The starting design is an antibody Fv whose heavy chain (HC) and light chain (LC) both rest against small ribosomal subunit protein uS8. All structures and outcomes here are computed; none is measured in an experiment.

Target: MTDSISQLISCLKNGCLAGKKEVVLPYSRMKEGILRILQKENYLEKVEIKGEKAKKVLVCSLKEKKDGKGIQQIKIVSKPGLRVYQKACGGKKVLGGLGLKIISTPKGLLTDKEAAKANVGGEIVLEVY

Starting design: VH: EVQLQQSGAELVRPGASVKLSCTASGFDLTEYQMHWVKQRPEQGLEWIGRINPDEDDIEYDPSFQGKATITADTSSNTAYLELSSLTSEDTAVYYCTRSLAPFGKELGYWGQGTSVTVSS VL: DIQMTQSPASLSASVGETVTITCRASGNIGENLAWYQQKQGKSPQLLVYNARFLMDGVPSRFSGSGSGTQYSLKINSLQPEDFGSYYCQHHSKSSLVTFGGGTKLEVK

A model of the two together, with the target as the first chain:
Amino acid sequence: MTDSISQLISCLKNGCLAGKKEVVLPYSRMKEGILRILQKENYLEKVEIKGEKAKKVLVCSLKEKKDGKGIQQIKIVSKPGLRVYQKACGGKKVLGGLGLKIISTPKGLLTDKEAAKANVGGEIVLEVY
Amino acid sequence: EVQLQQSGAELVRPGASVKLSCTASGFDLTEYQMHWVKQRPEQGLEWIGRINPDEDDIEYDPSFQGKATITADTSSNTAYLELSSLTSEDTAVYYCTRSLAPFGKELGYWGQGTSVTVSS
Amino acid sequence: DIQMTQSPASLSASVGETVTITCRASGNIGENLAWYQQKQGKSPQLLVYNARFLMDGVPSRFSGSGSGTQYSLKINSLQPEDFGSYYCQHHSKSSLVTFGGGTKLEVK
Repeated sequence: MTDSISQLISCLKNGCLAGKKEVVLPYSRMKEGILRILQKENYLEKVEIKGEKAKKVLVCSLKEKKDGKGIQQIKIVSKPGLRVYQKACGGKKVLGGLGLKIISTPKGLLTDKEAAKANVGGEIVLEVY
Repeated sequence: EVQLQQSGAELVRPGASVKLSCTASGFDLTEYQMHWVKQRPEQGLEWIGRINPDEDDIEYDPSFQGKATITADTSSNTAYLELSSLTSEDTAVYYCTRSLAPFGKELGYWGQGTSVTVSS
Repeated sequence: DIQMTQSPASLSASVGETVTITCRASGNIGENLAWYQQKQGKSPQLLVYNARFLMDGVPSRFSGSGSGTQYSLKINSLQPEDFGSYYCQHHSKSSLVTFGGGTKLEVK
């Protein structure tokens, strides 16, 4: 059973690991929502939509590995009732800084900070560091 | 004002097929997940499956594999449930629902239900 | 597979009483639990999502609680409009939505 979100995460992870400057994904509104949050939170350089209708794609410009600001780790959060992930130390990003969670809420896709501020619950879609 | 308007009651014979519709207003069908739920007379709720209309991604409860077919037409903002090879056990009210959140499986909004009666 | 056991199956109570309905999971479900109310002849309505968040418009006399494997819906000071059936619902990230067996709340 293929999860569209897992495919998005794999595409971003593999692109980052391979040192690609950009990756291309088939368009969906849900993928765009996730990618726009990642762009806003400075994990991606740029997100563009190209093509029309069935040929629409999302073009994601990745940050260079040396920036220290790009995607270091991205994971889907496992459920039910079991959160099986660990903060990977794949990069040298030793931080007091926290990554973020993207949460699907009644008010749309939000970061964990935004969901807390809006006092809404939701399902964690992914974590990124 | 989210509304889900379902098609009218159906009286069908065993072995036939039926296709139920659910027309959404107040939101674009591609923004959320659409779900179908079965309720037999005086019984509880059974989840049938869902569709992500944006990606035509569909998931069924194993017990409805082969019985149910879920589709959507984004141009008419309508979701569909087709039931095949009907038996008396398919006599029920069928609800369409919209997820509360874009990726969620909480069923935030419900149609009025469509009664399907299978009789010989 | 996570199984949901909802109890009691039926419950008689008077207006003004406080009642509690429980839902027990066979394993930890991480607060991925919702509560629905179905009044006779009507569609179900979502009351509580994510174990404890009330939908807009749901009276504050309703509250959801729990963690791990045990969850509860509490209704303080029952009103006449609260009688009907209640269902819990668990969902997994990977696929399935599962409802509890239901609780019929009747006037005594």

Numbering runs sequentially along each chain, and residues without an HC or LC label belong to the target. HC D28 and HC E31 form salt bridges with R29 at the start of a target helix, while HC D54 hydrogen-bonds to the backbone of R29 and M30. In CDR-H3, HC F103 nestles among I5, M30, I34, L109 and V125. LC Y49, LC N50 and LC F53 line the target loop from V120 to G122. Each trial mutates the best design so far, called the parent sequence.

## Trial 1

What follows from LC F53E + LC H91K?

Prediction: The variant is expected to bind more weakly, so the parent sequence stays. LC F53 in CDR-L2 covers V120 and G121, and LC H91 in CDR-L3 only grazes E123. The variant cannot be placed reliably. Glutamate plausibly suits that nonpolar patch poorly, but either mutation could be responsible.

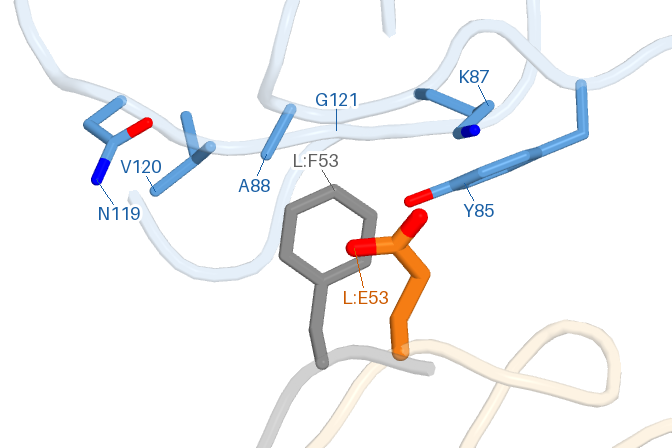
LC F53E near target V120 and G121, with the old side chain gray, the new one orange and target residues blue. Only one of the repeated predictions is pictured each time, with dashes for its possible hydrogen bonds; only those that persist from model to model count as bonds in the text.

## Trial 2

How does HC I58E + LC K93Y compare with the parent sequence?

Prediction: It is predicted to bind about as tightly and is not adopted. HC 58 in CDR-H2 makes no lasting contact in either form. In CDR-L3, LC K93 hydrogen-bonds to the backbone of V77 and I124. Tyrosine instead lies against E123 and V125, bonding to E123 through its own backbone, and LC S92 also bonds to E123. Gains and losses may cancel.

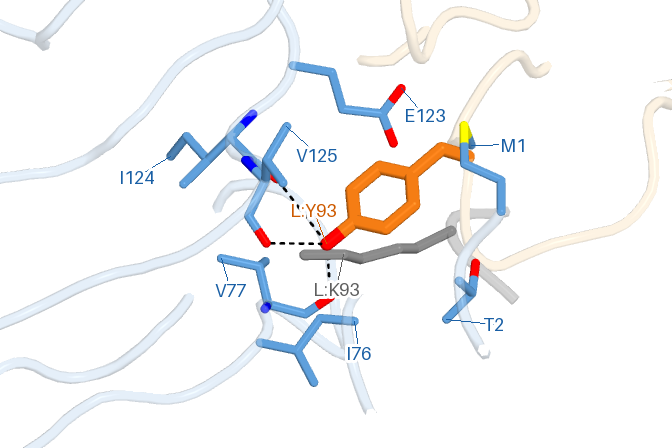
LC K93Y near target V77, E123, I124 and V125.

## Trial 3

What is the effect of HC A101N + LC N28M?

Prediction: Modelled binding is much weaker, and both mutations are dropped. HC A101 in CDR-H3 fits against S104 and T105, whereas LC N28 in CDR-L1 merely brushes G81. No dependable pose emerges. A larger, polar asparagine may crowd the alanine's site, though the pair is not separated.

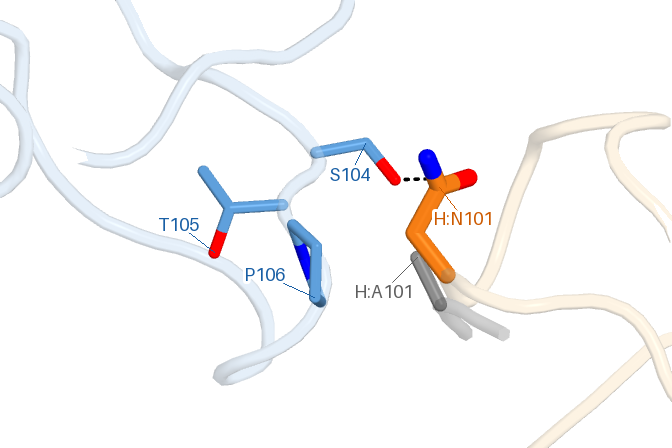
HC A101N near target S104, T105 and P106.

## Trial 4

What does the framework mutation LC Y49I do?

Prediction: This design is predicted to bind far more weakly and is discarded. The tyrosine spans P106 and G121, which lie on separate target loops. With isoleucine, the binding arrangement becomes uncertain. A shorter, branched side chain probably cannot replace the ring's reach and flat face, even though it is hydrophobic.

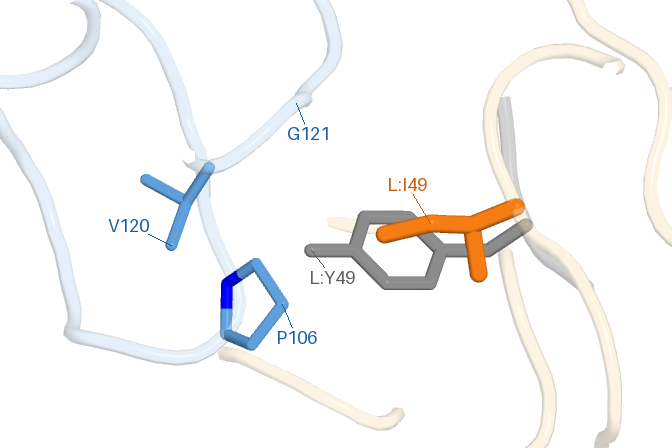
LC Y49I, overlaid on the parent's pose, near target P106, V120 and G121.

## Trial 5

How does HC D54Y + LC I29V fare?

Prediction: Much weaker binding is predicted, leaving the parent sequence in place. HC D54 in CDR-H2 sits against S28 and R29 and bonds to the backbone of R29 and M30. LC I29 in CDR-L1 stays clear of the target. The variant has no trustworthy pose. Aspartate is well suited to the exposed backbone NH groups at a helix start, so its loss is the likelier cause.

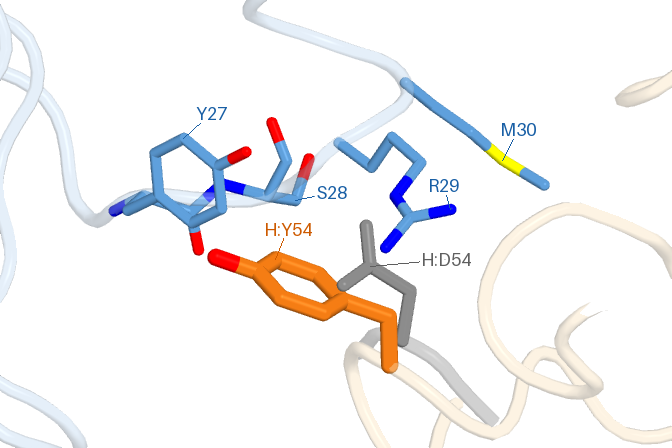
HC D54Y, overlaid on the parent's pose, near target S28, R29 and M30.

## Trial 6

What happens with HC D54E + LC F53L?

Prediction: The pair is expected to bind far more weakly and is set aside. Again the complex cannot be modelled with confidence. Glutamate keeps the charge of HC D54 but may overshoot the backbone of R29 and M30. Leucine keeps LC 53 nonpolar but offers no ring to V120 and G121. Shape may matter at either site.

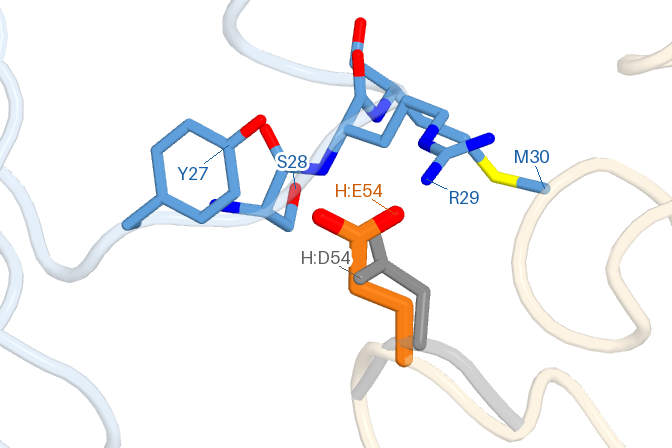
HC D54E, overlaid on the parent's pose, near target S28, R29 and M30.

## Trial 7

Where does LC K93M leave the design?

Prediction: It is predicted to bind more tightly and becomes the parent sequence. Methionine gives up the lysine's bonds to V77 and I124, settles against E123 and V125, and bonds to E123 through its backbone. LC S92 gains a bond to E123 and LC N50 leans on G122, while HC N52 loses M30 and HC F103 loses I5.

A flexible, nonpolar side chain seems to suit this strand. Tyrosine makes similar contacts in trial 2 without a gain, a difference that could reflect either its shape or the accompanying HC I58E.

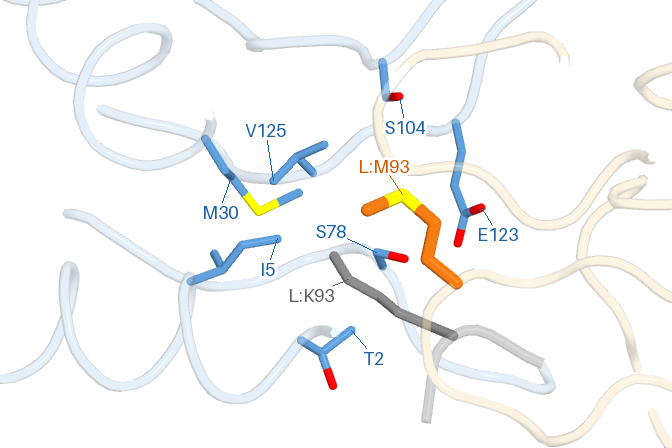
LC K93M near target E123 and V125.

## Trial 8

What does LC N50R do in CDR-L2?

Prediction: The mutant is modelled to bind more weakly, so asparagine stays. LC N50 touches G122 and hydrogen-bonds to its backbone. Arginine lies along G121 and G122 but bonds to the backbone of Q86 instead. The shorter side chain may fit this glycine loop better.

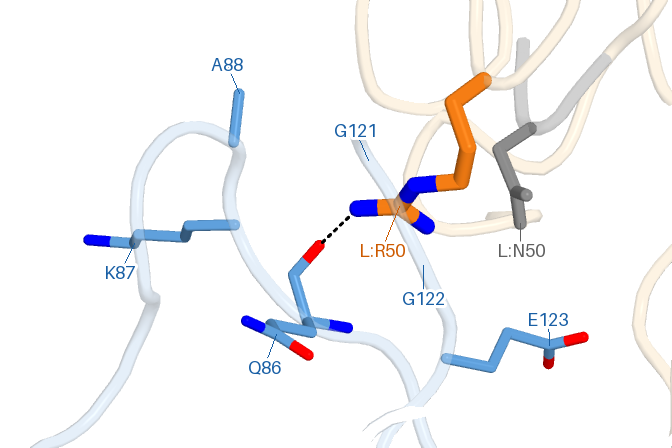
LC N50R near target Q86, G121 and G122.

## Trial 9

What is the outcome of LC Y49N?

Prediction: It is predicted to bind much more weakly and is not kept. In this parent, LC Y49 both rests on P106 and G121 and bonds to the G121 backbone. Asparagine holds neither residue. The pose shifts, rearranging the HC bonds around R29, which suggests that the tyrosine helps position the whole Fv.

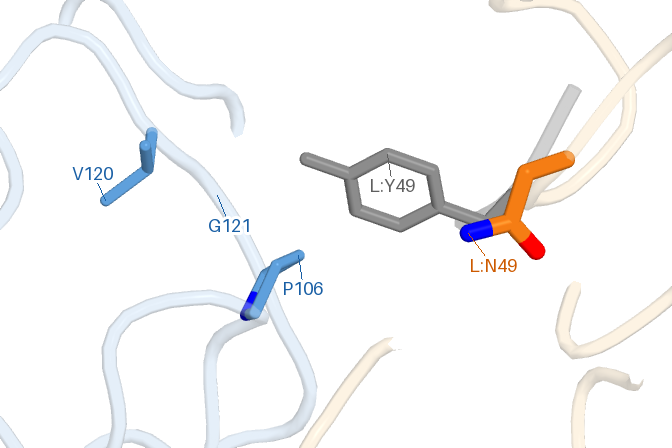
LC Y49N near target P106, V120 and G121.

## Trial 10

How does LC Y49A + LC S94V perform?

Prediction: Far weaker binding is computed, and the parent sequence stands. Alanine loses the tyrosine's hold on P106 and G121, while LC N50 and LC F53 lose G122 and G121, respectively. In CDR-L3, valine trades the serine's bond to the S78 backbone for contact with S78, K79 and P80. Given trials 4 and 9, the missing tyrosine is the likely cause.

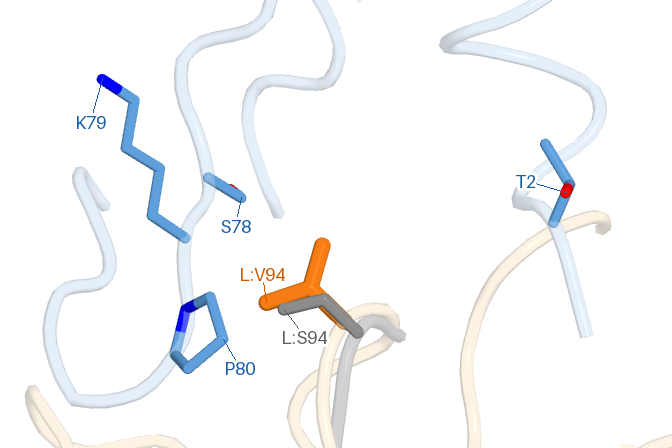
LC S94V near target S78, K79 and P80.

## Trial 11

What comes of HC Q33Y + LC N50R?

Prediction: The combination is expected to bind more weakly and is not carried forward. HC Q33 in CDR-H1 hardly reaches M1, whereas tyrosine meets M30. The LC arginine touches G122 without the asparagine's backbone bond. The pose moves, and the bonds from HC T30 to R29 and LC S92 to E123 disappear. Trial 8 suggests that arginine could account for the decline.

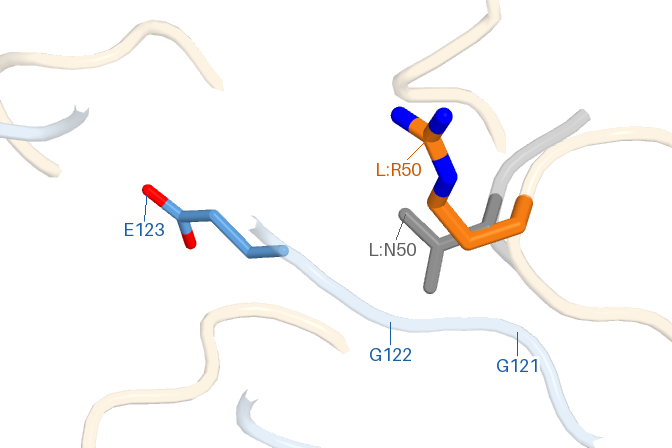
LC N50R near target G121, G122 and E123.

## Trial 12

What does HC Q33Y + HC D57Y produce?

Prediction: This variant is predicted to bind more tightly and becomes the parent sequence. Both original residues only skim M1. Now HC Y33 lies against M30, and HC Y57 in CDR-H2 against D3. HC N52 regains M30 and HC P102 reaches L109, though HC D54 and HC E55 give up some contact.

An aromatic ring suits a methionine, and removing aspartate may ease repulsion near D3. Neither mutation is tested alone, so the gain belongs to the pair.

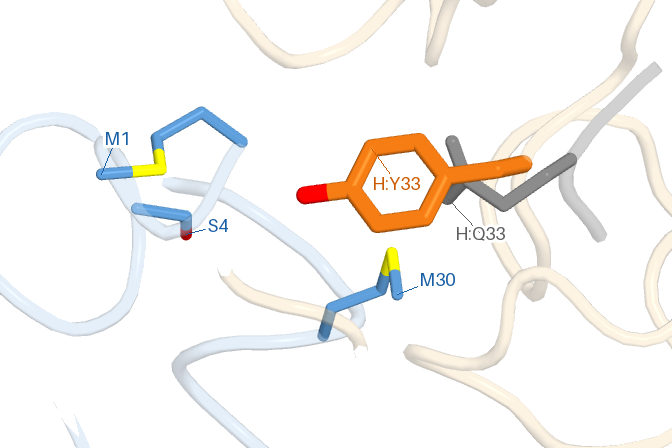
HC Q33Y near target M1, S4 and M30.

## Trial 13

What does LC N50R do in this parent sequence?

Prediction: Here the modelled binding is much weaker, and the mutation is dropped. Asparagine rests on G121 and bonds to the G122 backbone, but arginine scarcely reaches G122. LC N32 also loses E123, and HC P102 loses L109, suggesting a looser fit beyond the mutated site.

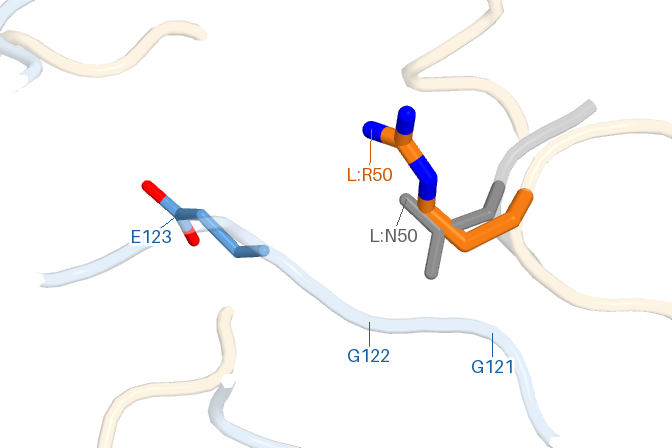
LC N50R near target G121, G122 and E123.

## Trial 14

What results from HC E106A + LC N50R?

Prediction: Predicted binding is about unchanged, and the parent sequence is retained. Arginine touches G122 but again lacks the backbone bond. HC F103 gains V125, while HC Y57 loses D3. Compared with trial 13, HC E106A appears to offset the arginine's cost. The contacts do not explain why, since neither residue at this CDR-H3 position holds the target.

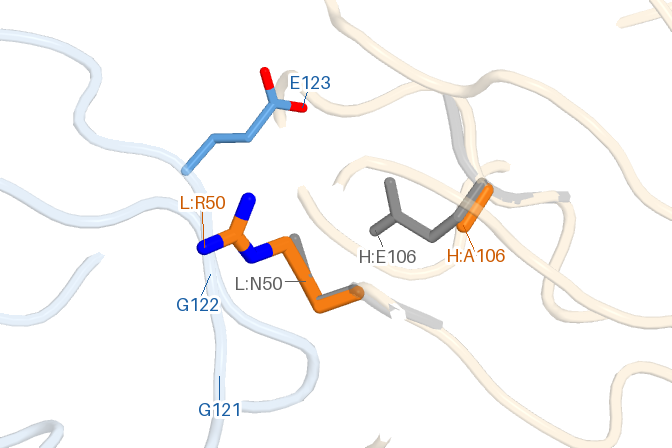
LC N50R, in the variant with HC E106A, near target G121, G122 and E123.

## Trial 15

How does HC Y33V affect the design?

Prediction: It is expected to bind far more weakly, so tyrosine remains. Valine loses the contact with M30, probably because it is too short. Across the interface, LC N50 loses its bond to G122 and LC N32 its contact with E123. This supports a role for the ring at HC 33, without showing what HC Y57 contributes.

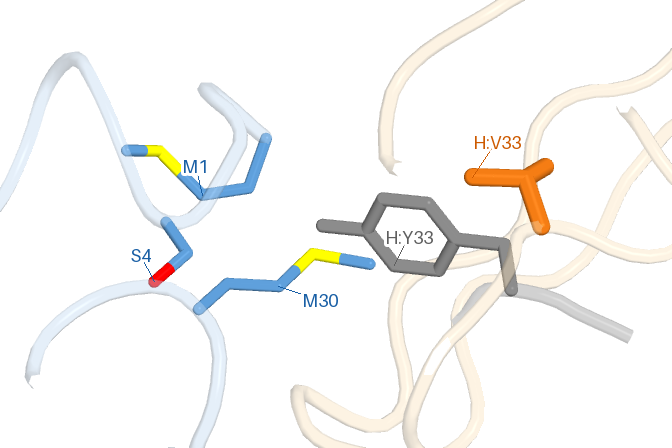
HC Y33V near target M1, S4 and M30.

## Trial 16

What happens with LC E31K + LC N50R?

Prediction: The variant is predicted to bind much more weakly and is not adopted. LC 31 in CDR-L1 makes no persistent contact with either charge. Arginine touches G122 without the asparagine's bond, and LC N32 loses E123. The result resembles trial 13, so lysine offers no evident compensation.

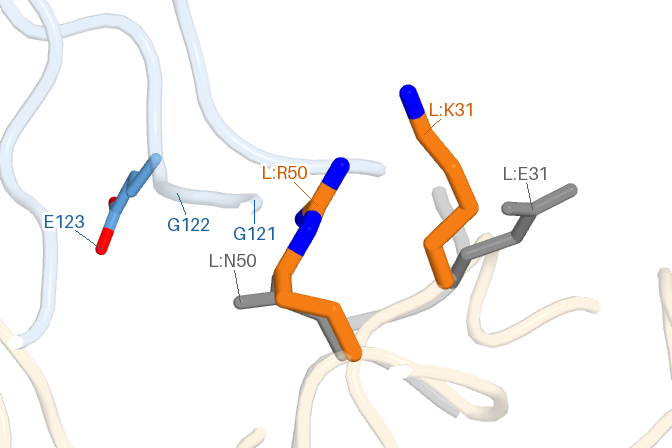
LC N50R, in the variant with LC E31K, near target G121, G122 and E123.

## What the target favors

The best design comes from trial 12 and carries HC Q33Y + HC D57Y + LC K93M. It is predicted to bind much more tightly than the starting design, with moderate confidence in the modelled interface.

Final design: VH: EVQLQQSGAELVRPGASVKLSCTASGFDLTEYYMHWVKQRPEQGLEWIGRINPDEDYIEYDPSFQGKATITADTSSNTAYLELSSLTSEDTAVYYCTRSLAPFGKELGYWGQGTSVTVSS VL: DIQMTQSPASLSASVGETVTITCRASGNIGENLAWYQQKQGKSPQLLVYNARFLMDGVPSRFSGSGSGTQYSLKINSLQPEDFGSYYCQHHSMSSLVTFGGGTKLEVK

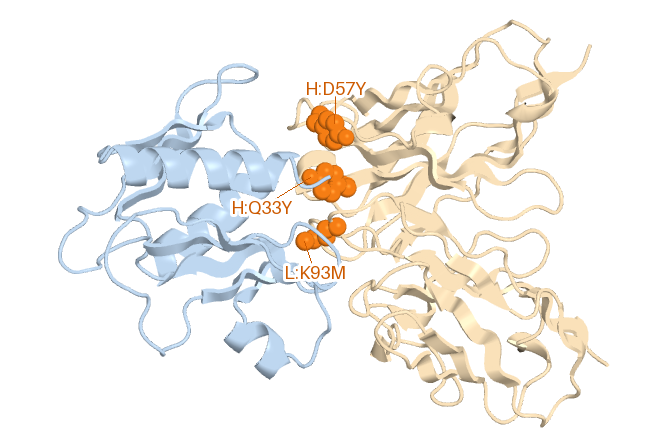
The whole final complex, with the target pale blue, the binder pale orange and side chains that differ from the start as orange spheres.

Around target R29 and M30, the predictions favor acidic side chains beside aromatic ones. HC D28 and HC E31 pair with R29, HC D54 bonds to its backbone, and HC F103 fills the neighboring hydrophobic patch. Of these, only HC D54 is varied, always with a second mutation. Tyrosine at HC 33 covers M30, and tyrosine at HC 57 accompanies it at D3.

On the light chain, the predictions favor tyrosine at LC 49 across P106 and G121, asparagine at LC 50 for the G122 backbone, and methionine at LC 93 against E123 and V125. Paired mutations give more tentative support to keeping phenylalanine at LC 53 and a small alanine at HC 101.

The clearest changes to avoid are shrinking LC Y49 or HC Y33 and placing arginine at LC 50, which at best breaks even. Matching charge or hydrophobicity appears insufficient for this target: the side chain also needs the length and shape to fit its site.